# Design review: a minibinder against a Variovorax antitoxin domain

The binder covered a largely nonpolar stretch of helical surface, bordered by charged side chains and an adjoining loop, on the antitoxin Xre/MbcA/ParS-like toxin-binding domain-containing protein from Variovorax. All structures and binding outcomes here were computed, and none was measured in an assay.

Target sequence: MRAGAVDEWFKASRLPRKKDLQLALSLNASMLSRAHAEKPLDPVVTERMFRQADLLVRATEVFGEDGPTWMAAPHPLLDGKAPAEFATNEFGGEKVRSILNAIEHGGVV

Starting binder, 63 residues: MSSAARRRLKRDIFKTELTIVAYKIQLKNMKHDLKSKANKAKYKQVQAELKRNQALLKRLQAQ

Here is the predicted structure of the unmutated complex.
């Protein structure tokens, strides 16, 4: 397999589509080409991977096996973006975590 | 095992799998800049974290 490290992370993430992964990591065509060629990735990509991993685990705690699907589905509190897409920076990640916490504790979201 | 313990195990495996892949990527990215003492120390630290997580995954999967 020569799909590269990003593709390996996609499989581990259980996100439904490669498009969901690309949005979760905010990957442009240049970044994808570099990953496919096994060139060094911008450190921000691994920072996003660690953030998304934490959120995916939280979503699985809340929704079970449907956690990754929830992370990839549009959400009205996130301007219609998927939680994974919204969480490409620290502010977005905190908002998504807040929504997950509210759902777990009986809040409306 | 109980349903709660089984869910916790699946969660821990999932987290560990994602973490391992991210560390592998981080190490690959760092190989290009190992000349400074600080970068060599960070590289060894990340290697240790990867090994720790790989061992953890083996233990979790054996349950």

The binder's first helix formed the interface. At one end, its Arg11 and Glu17 made salt bridges to the target's Glu61 and Arg14, respectively. Binder residues Phe14, Leu18, Val21, Ala22 and Ile25 formed a nonpolar stripe, beyond which Asn29 and His32 reached the target's loop around Pro40. Each mutant was made from the running best, initially the starting design, and compared with it.

## Phe14Trp/Leu18Asn

Binder Phe14 had rested on target Ser13, Arg14, Leu56 and Val57, and Leu18 on target Trp9, Ala12, Ser13 and Ala53. With both replaced, the binder was expected to bind far less tightly. No reliable pose emerged. A polar amide at a greasy site could have been costly, as could the larger ring.

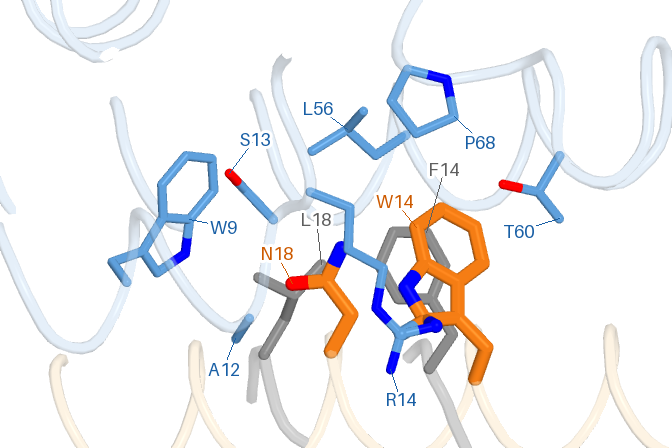
Phe14Trp/Leu18Asn, with old side chains in gray, new ones in orange and target residues, including Trp9, Ser13 and Leu56, in blue. Only one of the repeated predictions is pictured each time, with dashes for its possible hydrogen bonds; some don't hold up in repeat predictions, and the text doesn't count them.

## Phe14Trp/Leu18Gly/Ala22Ile

This mutant changed the same two positions and also Ala22, which had touched target Met49 and Phe50. The predicted verdict was a severely impaired binder. Its placement was uncertain. Glycine removes the side chain and tends to loosen helices, but the tryptophan shared with the previous mutant also remained a suspect.

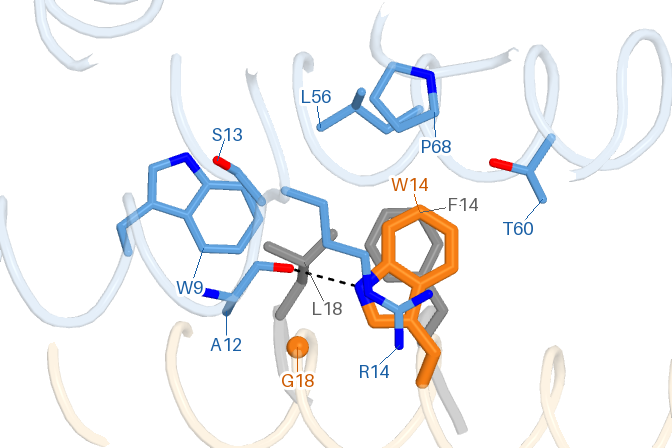
Phe14Trp and Leu18Gly beside target Trp9, Ala12, Arg14 and Leu56.

## Lys28Gln

Binder Lys28 had made no lasting contact with the target. Replacing it with glutamine did not appreciably move predicted binding. The glutamine only grazed target Glu38, which suggested that this peripheral position contributed little in the starting design. The replacement was not kept.

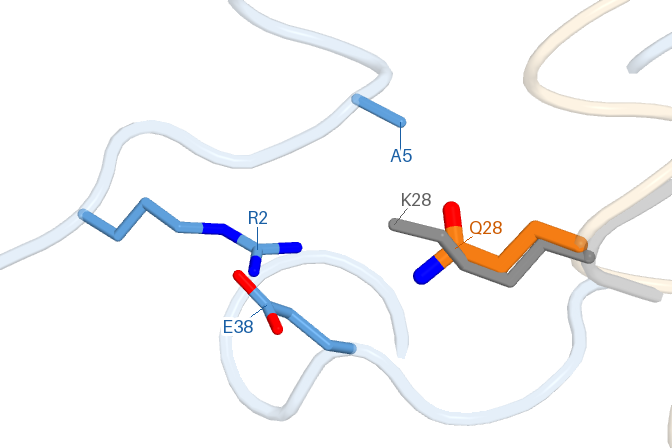
Lys28Gln with target Arg2, Ala5 and Glu38.

## Gln26Asn

Binder Gln26 had lightly brushed target Thr46 and Phe50. Shortening it was annotated as affinity-reducing in the prediction. The asparagine settled against target Phe50, while binder Phe14 reached target Pro68 and binder Ile25 reached target Met1. Binder Asn29, however, lost its packing on target Leu41, so the helix may have shifted at the loop's expense.

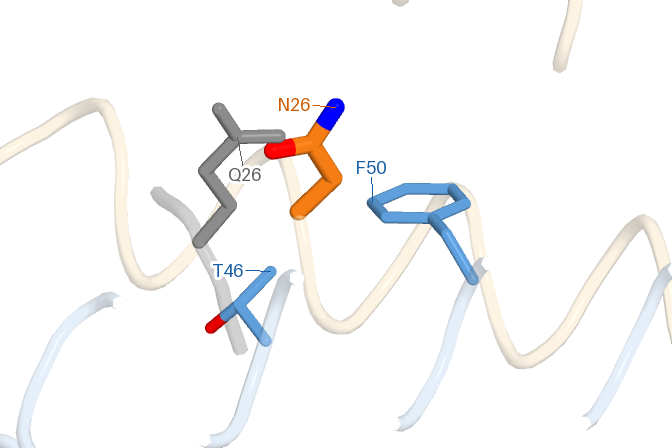
Gln26Asn next to target Thr46 and Phe50.

## Ala22Arg

Binder Ala22 had sat against target Met49 and Phe50. With arginine there, the binder was expected to bind about as tightly. Arginine lay along target Trp9 and Phe50 and formed a salt bridge with Asp54, and binder Lys28 paired with target Glu8. Packing lost by binder Leu18, Tyr23 and Ile25 plausibly cancelled the gains.

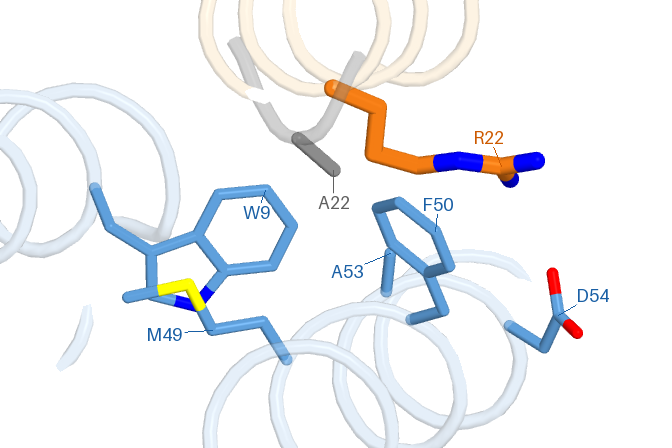
Ala22Arg among target Trp9, Met49, Phe50 and Asp54.

## Leu18Tyr/Ile25Tyr/Gln26Tyr

Binder Leu18 had occupied the patch between target Trp9 and Ala53, Ile25 had touched target Ala5, Thr46 and Met49, and Gln26 had skimmed target Thr46 and Phe50. The computed verdict was an impaired binder. No dependable pose was obtained, so crowding by the bulky tyrosines remained a guess.

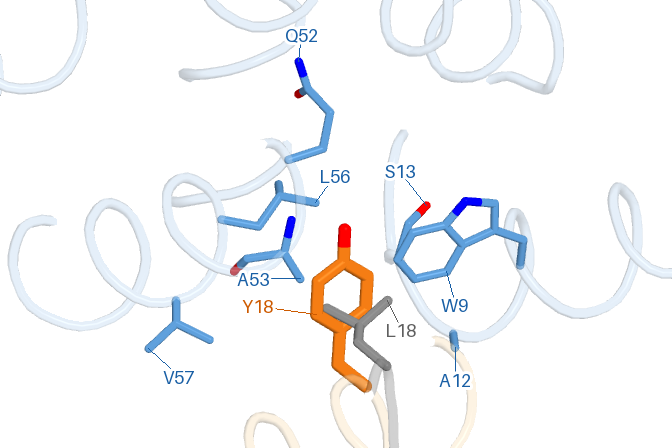
Leu18Tyr with target Trp9, Ala12, Ala53 and Leu56.

## Ala22Val

Valine replaced the binder alanine that had contacted target Met49 and Phe50. Modelled binding stayed about level. Valine retained only the Phe50 contact, and binder Gln26 also came to rest on that ring. Since arginine had been tolerated too, the position appeared to offer room without rewarding extra bulk.

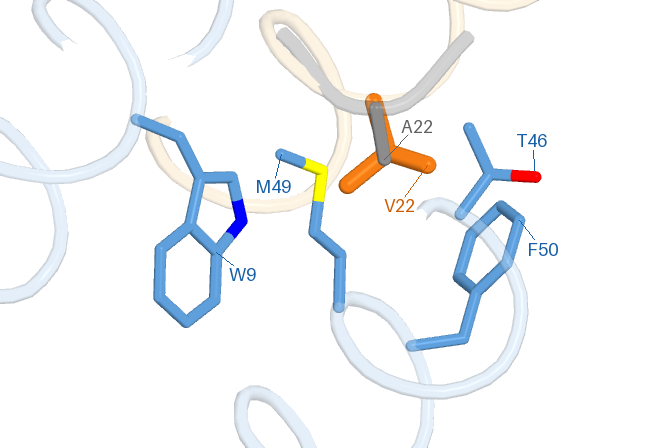
Ala22Val near target Trp9, Thr46, Met49 and Phe50.

## Phe14Ala/Gln26Ser

Binder Phe14 had spanned target Ser13, Arg14, Leu56 and Val57, while Gln26 had just reached target Thr46 and Phe50. The pair was predicted to be affinity-reducing. Alanine scarcely met target Ala12, and serine scarcely met target Thr46. Lost packing at position 14 was a plausible cost, although shortening Gln26 alone had already been unfavorable.

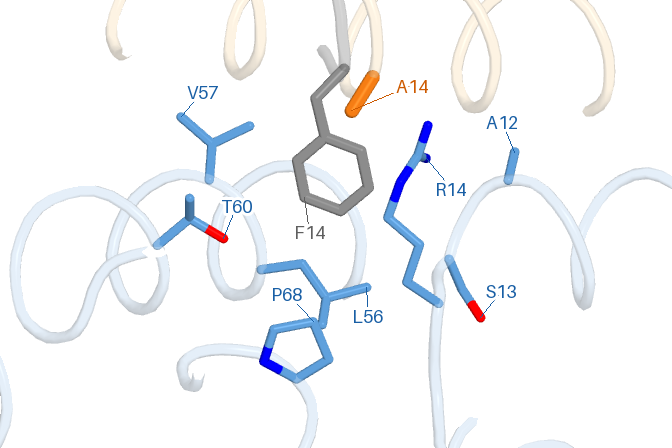
Phe14Ala facing target Ala12, Ser13, Leu56 and Val57.

## Phe14Gln

Here only the binder ring lying on target Ser13, Arg14, Leu56 and Val57 was replaced. With glutamine, the binder was expected to hold on roughly as tightly. The amide hydrogen-bonded to target Thr60 and the backbone of Ser13, which apparently compensated for the missing ring. Phenylalanine stayed in the running best.

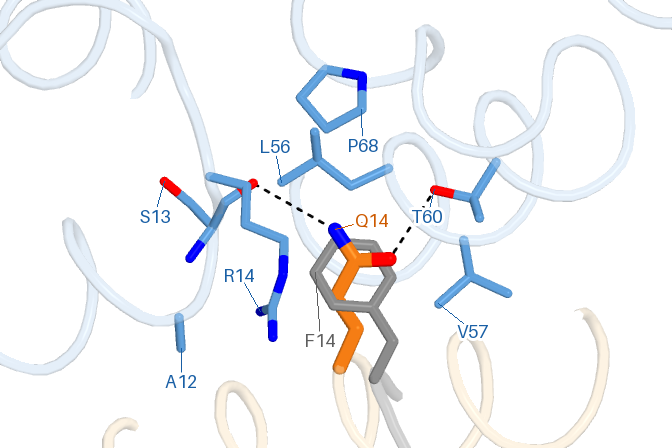
Phe14Gln with target Ser13, Arg14, Leu56 and Thr60.

## Lys15Trp/Val21Lys/Ile25Leu

Binder Lys15 had leaned on target Val57, Val21 on target Glu8 and Trp9, and Ile25 on target Ala5, Thr46 and Met49. The modelled verdict was a greatly impaired binder. It could not be placed with confidence. A charge pressed against target Trp9 might have contributed, but the replacements could not be separated.

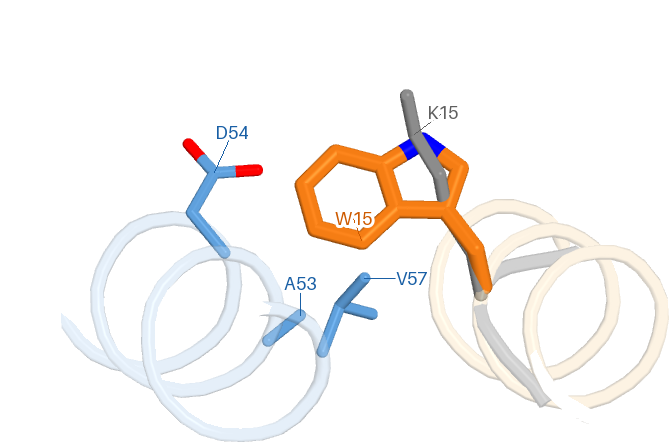
Lys15Trp, laid onto the earlier design's pose, with target Ala53, Asp54 and Val57.

## Phe14Asp

Aspartate replaced binder Phe14, the neighbor of target Ser13, Arg14, Leu56 and Val57. It impaired predicted binding. Although it formed a salt bridge with target Arg14, the packing disappeared and binder Lys10 came close to that same positive charge. Compared with the longer, neutral glutamine, a short charged group probably suited this partly nonpolar site poorly.

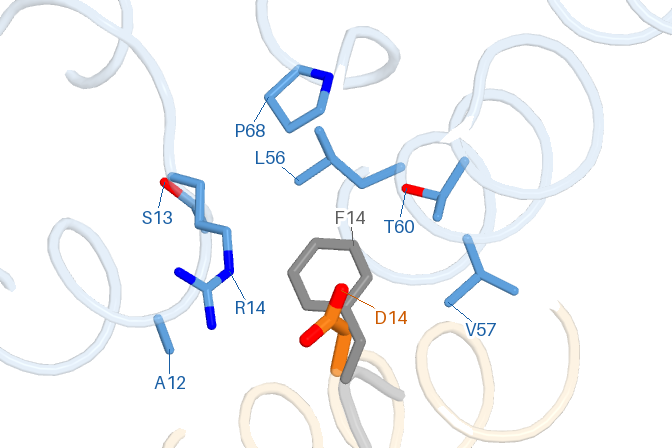
Phe14Asp beside target Ser13, Arg14, Leu56 and Val57.

## Glu17Tyr/Leu18Phe/Asn29Leu

Binder Glu17 had paired with target Arg14, Leu18 had nestled beside target Trp9, and Asn29 had hydrogen-bonded to the backbone of target Leu41. The computed annotation was strongly affinity-reducing. No trustworthy pose was available. Tyrosine could not preserve the salt bridge, nor leucine a side-chain hydrogen bond, and phenylalanine may have been too large.

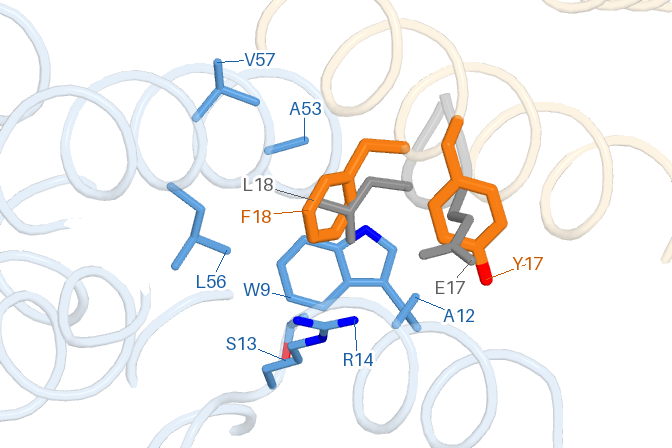
Leu18Phe and Glu17Tyr with target Trp9, Arg14, Ala53 and Leu56.

## Ile25Phe

Binder Ile25 had packed against target Ala5, Thr46 and Met49. With phenylalanine, the binder was expected to bind far more tightly. The ring kept those partners and added target Leu41 and Val45, while binder Gln26 closed onto target Thr46. It seemed to fill a hydrophobic pocket that isoleucine had only partly occupied. This mutant became the running best.

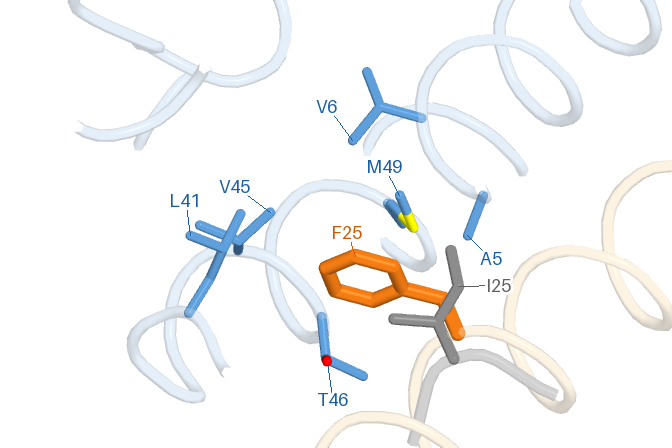
Ile25Phe among target Ala5, Leu41, Val45, Thr46 and Met49.

## Phe14Leu/Glu17Trp

In the running best, Phe14 touched target Ser13, Arg14, Leu56 and Thr60, and Glu17 paired with target Arg14. The predicted verdict on replacing both was a heavily impaired binder. Leucine held only target Leu56, and tryptophan lay on target Lys11 and Ala12. That surface contact probably could not repay the lost salt bridge and thinner packing.

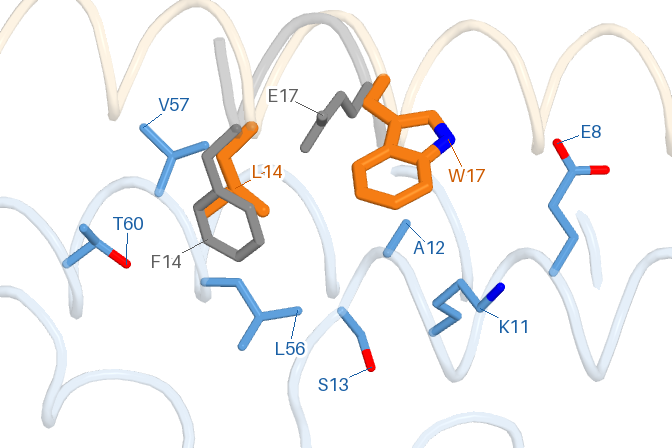
Phe14Leu/Glu17Trp with target Lys11, Ala12, Ser13 and Leu56.

## Phe14Asn/Lys15Tyr/Leu18Trp

Binder Phe14 had lain between target Ser13 and Thr60, Lys15 on target Val57, and Leu18 against target Trp9, Ala12, Ser13, Ala53 and Leu56. Together the replacements sharply impaired modelled binding.

Each nevertheless made a hydrogen bond to the target: asparagine to Arg14, tyrosine to Asp54 and tryptophan to the Met49 backbone. Tryptophan also reached target Leu21, and binder Phe25 traded target Ala5 for Trp9. The contacts did not explain the result, though the bulky indole may have displaced the helix.

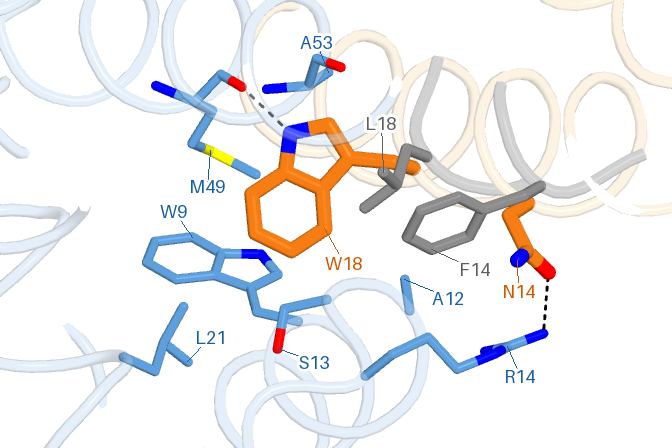
Leu18Trp and Phe14Asn near target Trp9, Arg14, Leu21 and Met49.

## Ile20Val/Lys28Gln

Binder Ile20 had no persistent target contact, and Lys28 only grazed target Glu38. The pair was computed to be affinity-enhancing. Valine stayed off the interface, glutamine packed against target Glu38, and binder Val21 gained target Ala5. Lys28Gln alone had been neutral before Phe25 was present, so the gain could have reflected the new background, Ile20Val or both. Both replacements were carried forward.

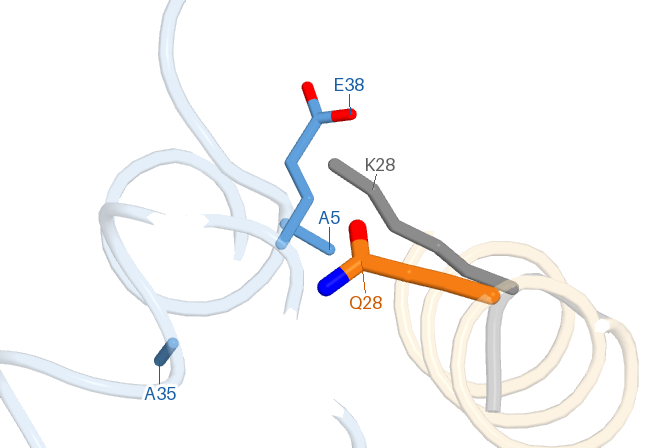
Lys28Gln with target Ala5, Ala35 and Glu38.

## Leu18Trp/Tyr23Ile/Phe25Tyr

Binder Leu18 had filled its site beside target Trp9, Tyr23 had touched target Phe50, and Phe25 had contacted target Ala5, Val6, Leu41, Val45, Thr46 and Met49. With these replaced, the binder was expected to bind much less tightly. Tryptophan lacked the contacts with target Trp9 and Leu56, isoleucine hardly reached Phe50, and tyrosine exchanged target Ala5 and Val6 for Trp9. Excess bulk at position 18 and a hydroxyl in a nonpolar pocket were both plausible causes.

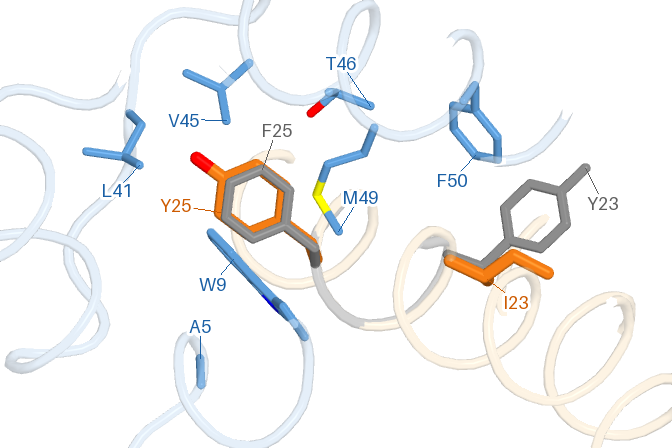
Phe25Tyr and Tyr23Ile among target Trp9, Leu41, Met49 and Phe50.

## Phe25Met/His32Ser

Binder Phe25 had occupied the pocket around target Leu41 and Val45, while His32 had touched target Pro40 and hydrogen-bonded to the Glu38 backbone. The modelled verdict was an impaired binder. Methionine kept only target Ala5, Leu41 and Met49, and serine made faint contact with Pro40. A less filled pocket, a looser hold on the loop, or both probably accounted for this.

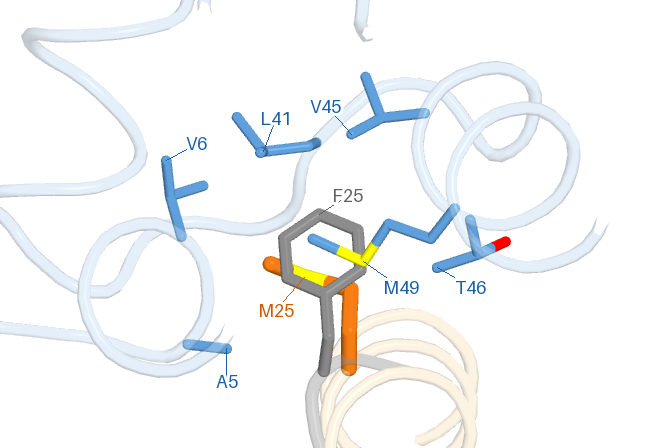
Phe25Met with target Ala5, Leu41, Val45 and Met49.

## Phe14Met/Val21Ala/Lys42Glu

Binder Phe14 had covered target Ser13, Arg14, Leu56, Val57 and Thr60, and Val21 had met target Ala5, Glu8 and Trp9. Lys42, on the binder's second helix, had no stable target contact. The combination improved predicted binding and became the running best.

Methionine lay on target Ser13, Leu56 and Thr60, alanine retained target Glu8 and Trp9, and glutamate stayed clear of the interface. Binder Lys24 gained packing on target Glu8. Smaller or more flexible side chains may have let the helix seat better, but no single replacement could be credited.

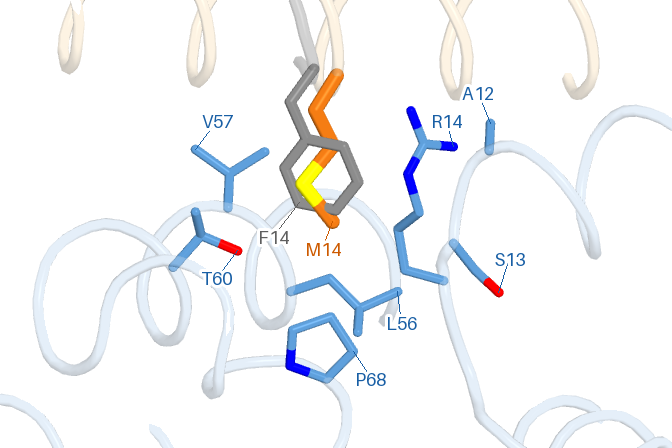
Phe14Met beside target Ser13, Leu56 and Thr60.

## The final design and what the target favored

The best design overall carried Phe14Met/Ile20Val/Val21Ala/Ile25Phe/Lys28Gln/Lys42Glu. It was predicted to bind far better than the start, with a confidently modelled interface.

Final binder: MSSAARRRLKRDIMKTELTVAAYKFQLQNMKHDLKSKANKAEYKQVQAELKRNQALLKRLQAQ

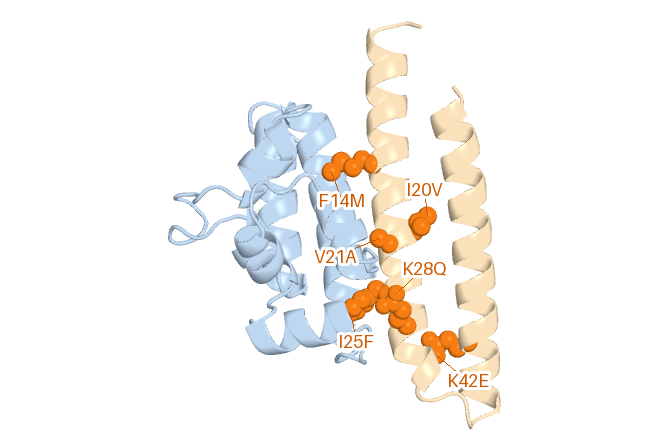
The whole final complex, with the target in pale blue, the binder in pale orange and side chains that differ from the start as orange spheres.

The predictions favored a helix anchored at binder positions 18 and 25. Phenylalanine at 25, reaching target Leu41 and Val45, gave the only gain traced to a single replacement. Leucine appeared to suit position 18, between target Trp9 and Ala53: every mutant with a polar, aromatic or glycine residue there fared worse, though each also carried other changes.

Binder position 14 accepted fairly long, uncharged side chains, namely phenylalanine, glutamine and, in combination, methionine. Small nonpolar residues suited position 21, and position 22 was permissive. Around this core, the favored design paired binder Arg11, Glu17, Lys24 and Lys31 with target Glu61, Arg14, Glu8 and Glu38, respectively, while binder Gln28, Asn29 and His32 held the loop.

The predictions argued directly against aspartate at binder position 14 and asparagine at 26. Less directly, they argued against adding several bulky residues at once, giving up the ring at 25, or sacrificing the salt bridge to target Arg14 and the contacts with the loop.